# Fitting a minibinder to a phage DUF3806 protein

The surface covered by the binder was a mixed patch of strands, loops and helices on a DUF3806 domain-containing protein from an uncultured Caudovirales phage. The binder, 86 residues long, faced it with two helices and an N-terminal loop. Every structure and every change in binding described here was computed, and none was confirmed by measurement.

Target sequence, possibly one domain of the protein: MTQYTLTDLQKQRTAHCIKVMEQVRDHHADRFDMKEWMKHIYDDDNHVCGTAACFIGWLGLMEEDGWQNLHSMPSYPDTVGQSRYGSNAFTVYMQIDADTAALFAYEDGYPVFQEDDGCDGDVDYMERITPQMVIDKLNHFLQTGEVINHRPDTEVDGDDMTPDV

Starting binder: HRKRELNITLTVDKDGNATLNVDGKEVELEVKDGKVDVEADFEFDEDTEMIVDAITEHVKRNGKILVADMENFLKDMFGPGVEVKV

Computed backbone of the complex, before any changes:
Amino acid sequence: MTQYTLTDLQKQRTAHCIKVMEQVRDHHADRFDMKEWMKHIYDDDNHVCGTAACFIGWLGLMEEDGWQNLHSMPSYPDTVGQSRYGSNAFTVYMQIDADTAALFAYEDGYPVFQEDDGCDGDVDYMERITPQMVIDKLNHFLQTGEVINHRPDTEVDGDDMTPDV
Amino acid sequence: HRKRELNITLTVDKDGNATLNVDGKEVELEVKDGKVDVEADFEFDEDTEMIVDAITEHVKRNGKILVADMENFLKDMFGPGVEVKV
């Protein structure tokens, strides 16, 4: 379990993420889709009538606190001014490592697994993630500095450490 | 989806022109004066169109292909199966 001692900036940015997701939960729940960074929604006349997006995608759609929407991807510039995208933009913004950012971006970070699910890893658990689940994770991170990995551990129990190789 | 099974290679030559390969389909990209001239004999699928549009906007913005930025975009967007060559 990864634990951070959050700086003031990290707390401020976590609070911003919570605000964005509360808006999505309350006003755009039908346009929340963790499978897509951003995806245009078209009407019957093939005109864009909206955009669906995942959590990080909504940070880009809001274009607040330095986030950008570039090429239908959420983007945030790194310290040398080069754009990062998606989960890697989130690492830069939140000042967390890539493994921790993946727990916010993908299914491993959310309580969507069941023991009898398929073992191939192609089960569509991303559809089960709700805005409220993201808000709960962000609040937990804000309060404790923890980011929980929900993927079940299936290793065989033993007395000794297993070899790396 | 977290896993994308696209094989993307972008090769950028010393003059700044590029060859894009998406799952075996080649697109030639001539870069001059902040513009991209796209040469291909087939209609693009959504992924190819998105990549070409992104390269075109990138060149319009920067005047040329900035290899590190384009590598970041493609790898961040499509995952580790992307190869960018100079």
């Amino acid at each position: 379990m990864t634990q951070y001692t959050l700086t003031d900036l990290q707390k401020q940015r976590t609070a911003h993420c919570i605000k964005v997701m509360e808006q999505v939960r309350d006003h755009h729940a039908d346009r929340f889709d963790m499978k897509e960074w951003m995806k245009h929604i078209y009407d019957d006349d093939n005109h864009v009538c909206g955009t669906a997006a995942c959590f990080i995608g909504w940070l880009g759609l809001m274009e607040e606190d330095g986030w950008q929407n570039l090429h239908s991807m959420p983007s945030y510039p790194d310290t040398v001014g080069q754009s990062r995208y998606g989960s890697n933009a989130f690492t830069v913004y939140m000042q967390i490592d890539a493994d921790t950012a993946a727990l916010f971006a993908y299914e491993d970070g959310y309580p969507v697994f069941q023991e009898d699910d398929g073992c191939d890893g192609d089960v569509d658990y991303m559809e089960r993630i709700t805005p409220q689940m993201v808000i709960d994770k962000l609040n937990h991170f804000l309060q404790t500095g923890e980011v929980i990995n929900h993927r079940p551990d299936t290793e065989v129990d033993g007395d000794d450490m297993t070899p790396d190789v | 989806h977290r896993k994308r099974e696209l094989n993307i290679t972008l090769t950028v030559d010393k003059d700044g022109n590029a060859t894009l390969n998406v799952d075996g389909k080649e697109v030639e990209l001539e870069v001059k004066d902040g513009k991209v001239d796209v040469e291909a004999d087939f209609e693009f699928d959504e992924d190819t169109e998105m990549i070409v549009d992104a390269i075109t906007e990138h060149v319009k913005r920067n005047g040329k292909i900035l290899v590190a930025d384009m590598e970041n975009f493609l790898k961040d967007m499509f995952g580790p199966g992307v190869e960018v060559k100079v």

Each variant was made from the incumbent, the best design up to that point, and compared with it. All edits were in the binder.

## The N-terminal loop and the two helices

The first variant was R2L+D69Y+D76I. Binder Arg2 had rested on target Tyr106 and formed a salt bridge with Asp108, while binder Asp69 had grazed target Gln82 and Ser83. Binder Asp76 had formed a salt bridge with target Arg84 and hydrogen bonds to Asn88 and the Tyr85 backbone. The variant was predicted to bind far less strongly. It could not be placed reliably on the target, so its contacts were unknown. Losing salt bridges at both ends of the interface may have contributed.

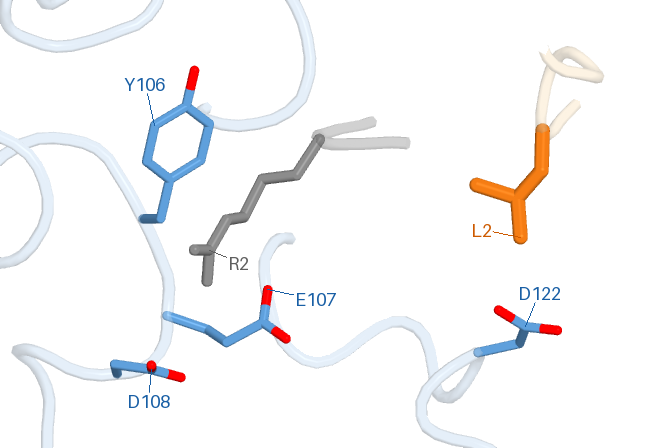
R2L laid onto the earlier pose near target Tyr106, Glu107 and Asp108, with the old side chain gray, the new one orange and target residues blue. Here and below, any dashes link polar atoms that lie close in one sampled model; the text counts only contacts that most of the models share.

Next came H1N+A54I+E57W. Binder His1 had made a backbone hydrogen bond with target Lys35, and in helix 1, Ala54 had brushed target His71 while Glu57 lay against it. With these edits, the binder was expected to bind less readily. No dependable pose emerged. Larger side chains might have crowded His71, though the change at the terminus could also have mattered.

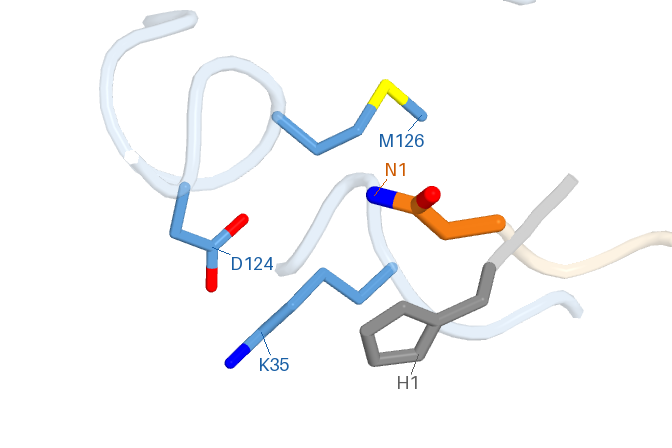
H1N with target Lys35, Asp124 and Met126.

E57R+F73D+D76Q altered the binder's Glu57 beside target His71, its Phe73 against target His71 and Tyr85, and its Asp76 opposite target Arg84. All told, the variant was predicted to bind much more weakly. Its position was uncertain. A carboxylate in place of a phenyl ring would be costly to bury, a plausible problem that could not be separated from the other edits.

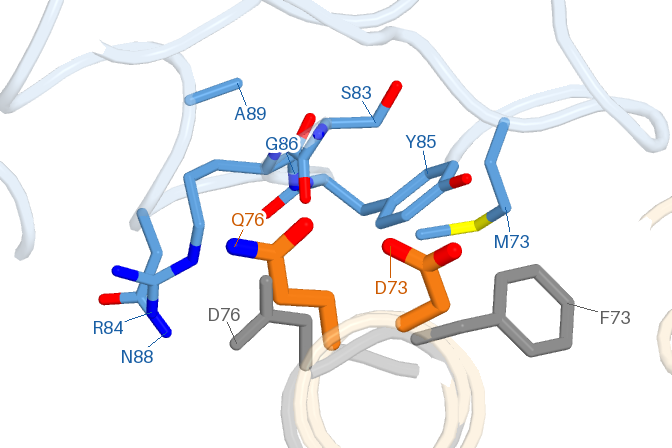
D76Q and F73D laid onto the earlier pose near target Met73, Arg84, Tyr85 and Asn88.

## Helix 2 and the strand around target Tyr85

E57P+F73M+D76N changed the same binder residues, which had met target His71, Tyr85, Arg84 and Asn88. Compared with the incumbent, it produced far looser predicted binding. Again the complex was poorly defined. Proline lacks the backbone NH that a helix uses for hydrogen bonding, so distortion of helix 1 was one possible cause.

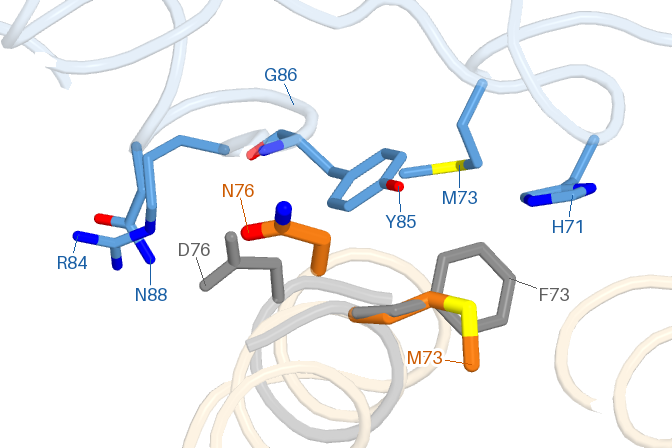
D76N and F73M laid onto the earlier pose near target His71, Met73, Arg84 and Tyr85.

K3R+D76L changed binder Lys3, which had no lasting target contact, and Asp76, the partner of target Arg84 and Asn88. This variant was predicted to bind far less strongly. No pose could be trusted. Leucine would have given up the polar bonds of aspartate, perhaps without enough packing in return.

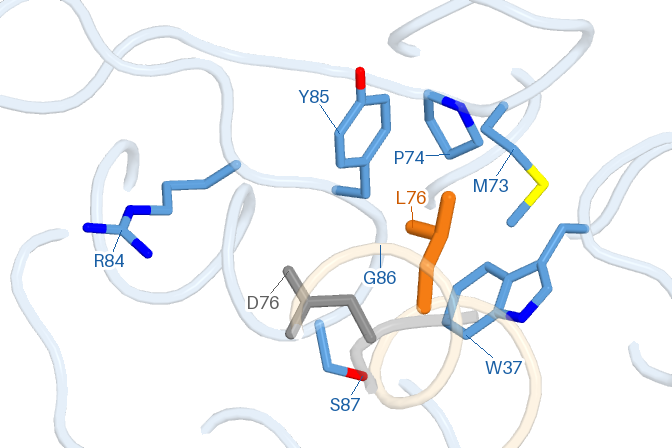
D76L with target Trp37, Met73, Arg84 and Tyr85.

F73Y added only a hydroxyl to the binder ring lying against target His71 and Tyr85. The edited binder was expected to bind less readily. Its placement was unresolved, but the single edit suggested that this site had little room, or no suitable partner, for a polar tip.

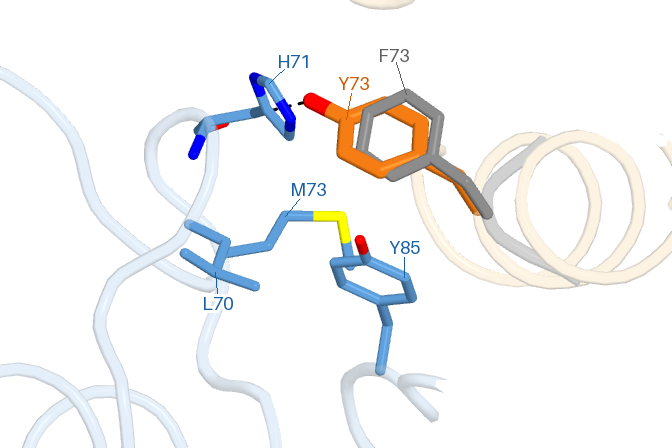
F73Y with target Leu70, His71, Met73 and Tyr85.

A68I+D76S replaced binder Ala68, in slight contact with target Gln82, and Asp76, paired with target Arg84. Overall, the variant was predicted to bind much more weakly. It too lacked a credible pose. Serine was probably too short to keep the bonds of aspartate or offer much packing, although isoleucine could have shared the blame.

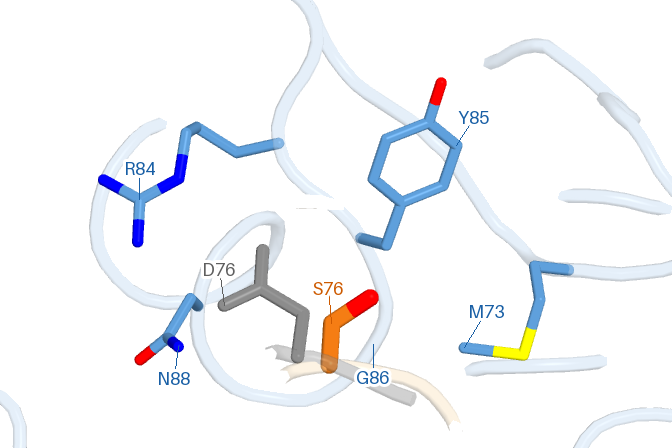
D76S laid onto the earlier pose near target Arg84, Tyr85 and Asn88.

## The surface spanning target Trp37, His71 and Met73

In K3R+N21D+H58M, binder Lys3 and Asn21 had made no persistent target contact, and His58 had only skimmed target His71. Against the incumbent, these edits gave tighter predicted binding and were carried forward. Binder Met58 settled against His71, Arg3 just reached target Asp164, and Asp21 stayed out of the interface. Binder Asn72 lost contact with target Arg84. Flexible methionine may have fitted the histidine ring better, but no edit was tested alone.

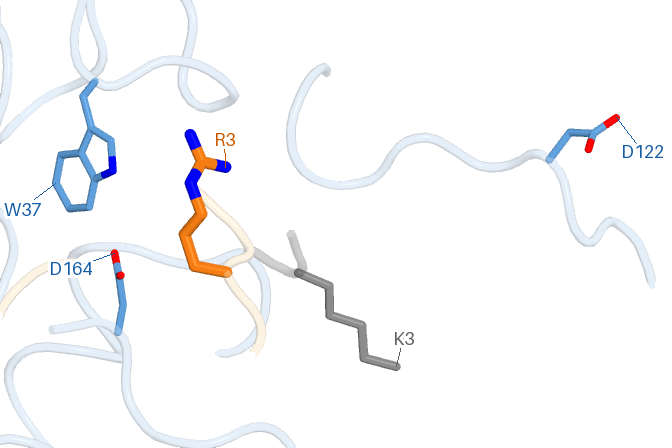
K3R with target Trp37, Asp122 and Asp164.

F73V replaced the binder ring that now touched target His71, Met73 and Tyr85. The variant was predicted to bind far less strongly. No convincing pose was found. Small, branched valine presumably could not span those residues and is also less suited to a helix. Together with F73Y, this suggested a need for a large, wholly nonpolar side chain.

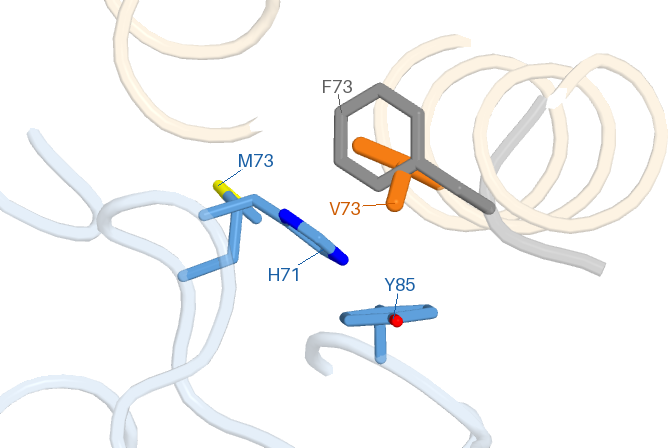
F73V with target His71, Met73 and Tyr85.

R3I+A68L+M77N changed binder Arg3 and Ala68, lightly touching target Asp164 and Gln82 respectively, and Met77, nestled against target Trp37, Met73 and Tyr85. So edited, the binder was expected to bind less readily. Binder Asn77 kept only the Met73 contact, Ile3 grazed target Tyr106, and Leu68 still just reached Gln82. Binder Asn72 regained target Arg84. A short polar amide probably covered the aromatic rings less well than methionine had.

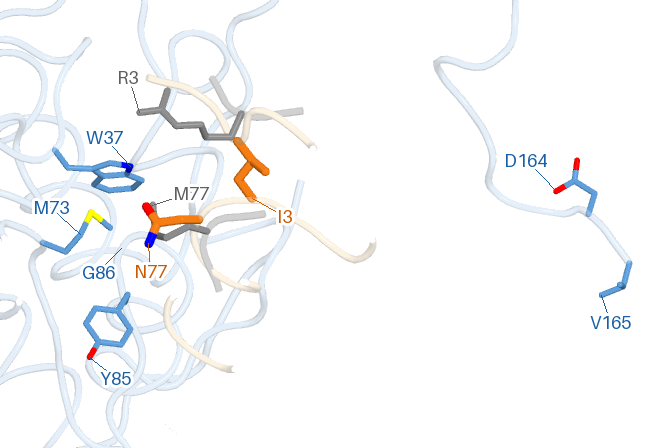
M77N and R3I with target Trp37, Met73, Tyr85 and Asp164.

D76F removed the binder carboxylate bonded to target Arg84, Asn88 and the Tyr85 backbone. On balance, the variant was predicted to bind more strongly, and it became the incumbent. The pose shifted, setting binder Phe76 against target Trp37, Met73, Tyr85 and Gly86. Binder Arg61 met target Leu70, while binder Asp69 met target Gln82 and hydrogen-bonded to the Ser83 backbone. Binder Met58 and Met77 lost contact with target His71 and Trp37, respectively.

A broad aromatic face apparently repaid the lost polar bonds. Leucine and isoleucine may have been unable to do so, though they were tried with other edits in an earlier design.

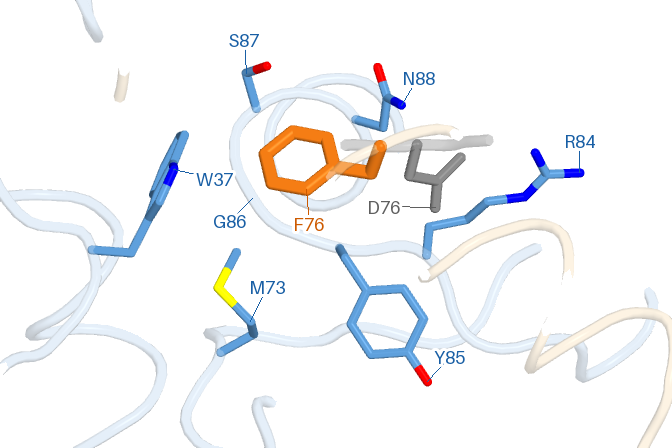
D76F with target Trp37, Met73, Arg84, Tyr85 and Gly86.

## The N-terminus and the loops at target Trp37 and Tyr106

H1P+F76D restored aspartate in place of the binder's newly packed Phe76 and replaced its His1. That histidine had been lying among target Glu36, Trp37, Cys54, Ala105 and Tyr106, hydrogen-bonded to the backbones of Met34, Lys35 and Ala105. Relative to the incumbent, the pair produced tighter predicted binding and was kept.

Binder Pro1 sat against target Glu36, Trp37, Cys54 and Tyr106, and binder Arg2 took over the backbone bond to target Lys35. Binder Arg3 met target Tyr106, and binder Met50 met target Met73. Binder Asp76 recovered its polar bonds, while the recent contacts of Arg61 and Asp69 disappeared. Only proline distinguished this design from the incumbent before D76F, which pointed to H1P as the gain. Its compact, rigid ring likely suited the aromatic pocket.

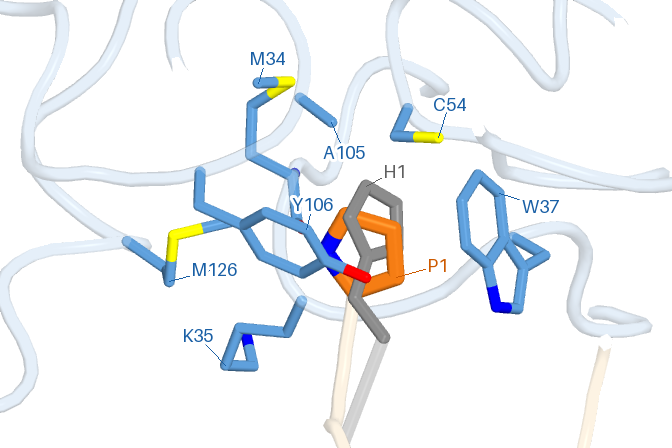
H1P with target Lys35, Trp37, Cys54 and Tyr106.

P1Y+A54N+A68G changed binder Pro1 in that pocket, Ala54 against target His71, and Ala68 at the edge of target Gln82. This variant was predicted to bind far less strongly. Binder Tyr1 lay outside the pocket, grazing target Asp124 and Met126, and binder Arg2 moved against target Glu36 and Trp37, switching its bond from Lys35 to the Met34 backbone. Binder Asn54 still touched target His71, but Glu57 lost a hydrogen bond to it, and Gly68 had no regular contact. Tyrosine was probably too large for the pocket.

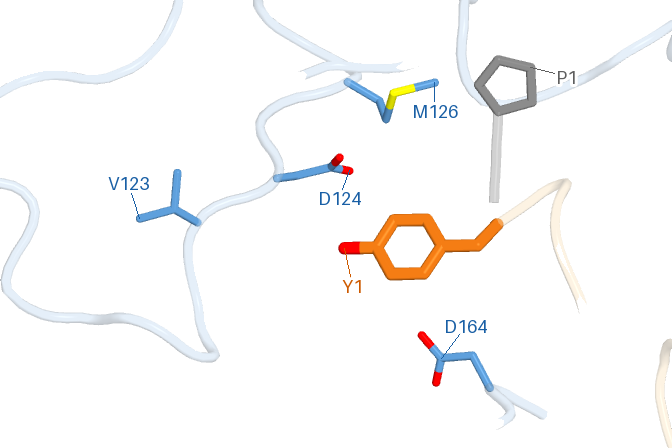
P1Y, with the old binder laid onto the new pose, near target Val123, Asp124 and Met126.

P1H+R3K returned two binder residues to their starting identities, replacing Pro1 in the pocket and Arg3 against target Tyr106. The resulting binder was expected to bind much less readily. Binder His1 touched the same pocket residues and reclaimed the backbone bond to target Lys35 from Arg2, while Lys3 still met Tyr106. Such similar contacts did not explain so large a drop.

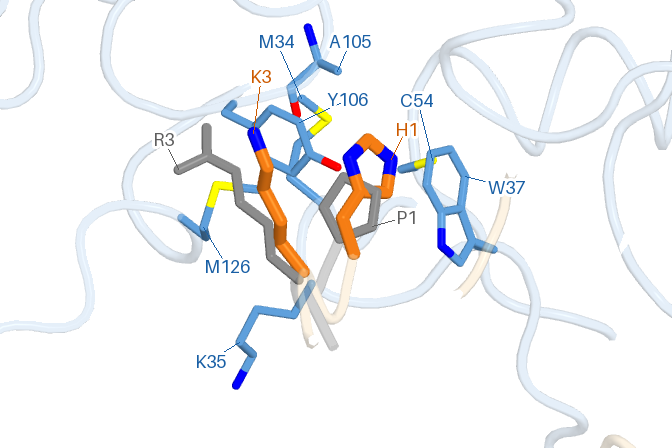
P1H and R3K with target Lys35, Trp37, Cys54 and Tyr106.

R2S+E57D+A68G changed binder Arg2, backbone-bonded to target Lys35, Glu57, hydrogen-bonded to both the side chain and backbone of target His71, and Ala68, just touching target Gln82. All told, the variant was predicted to bind more strongly and became the incumbent. The backbone of binder Ser2 bonded to target Trp37, Asp57 kept the His71 bonds, and Gly68 made no lasting contact. Binder Arg3 gained a salt bridge with target Glu107, and binder Asp69 met target Tyr85. The smaller serine may have let the loop settle, though the credit could not be divided.

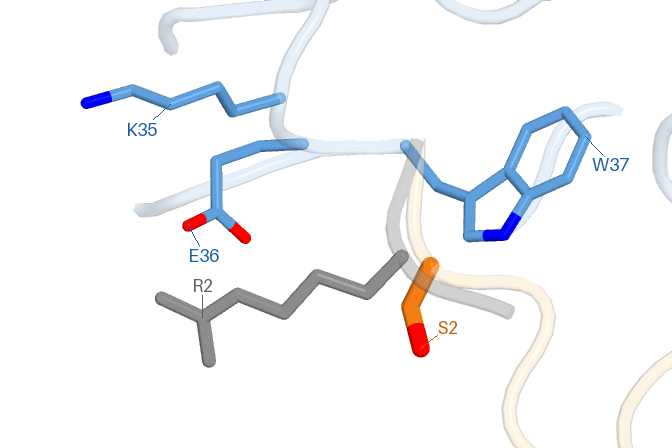
R2S with target Lys35, Glu36 and Trp37.

## The interface as a whole

The best design carried H1P+R2S+K3R+N21D+E57D+H58M+A68G. It had a confidently modelled interface and was predicted to bind far more strongly than the starting binder.

Final binder: PSRRELNITLTVDKDGNATLDVDGKEVELEVKDGKVDVEADFEFDEDTEMIVDAITDMVKRNGKILVGDMENFLKDMFGPGVEVKV

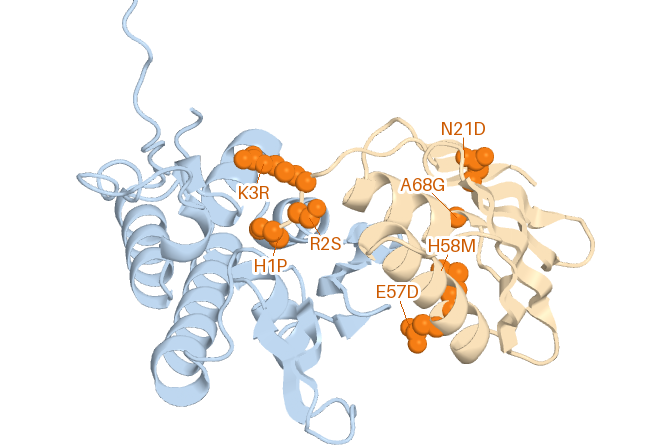
The whole final complex, with the target pale blue, the binder pale orange and side chains that differ from the start as orange spheres.

At the binder's N-terminus, the predictions favored a compact proline at position 1, between target Trp37 and Tyr106. The best design followed it with a small residue and an arginine reaching target Glu107. In helix 1, an acidic residue at 57 and methionine at 58 engaged target His71, although these choices were not tested alone.

In helix 2, the predictions favored binder Phe73 and Met77 over the largely nonpolar surface formed by target Trp37, His71, Met73 and Tyr85. Binder position 76 accepted either aspartate, bonded to target Arg84 and Asn88, or phenylalanine in a shifted pose. The clearest things to avoid in the binder were a smaller or hydroxyl-bearing ring replacement at 73. Less certainly, because other edits came with them, the predictions disfavored tyrosine at 1, asparagine at 77, and residues at 76 offering neither a negative charge nor an aromatic face.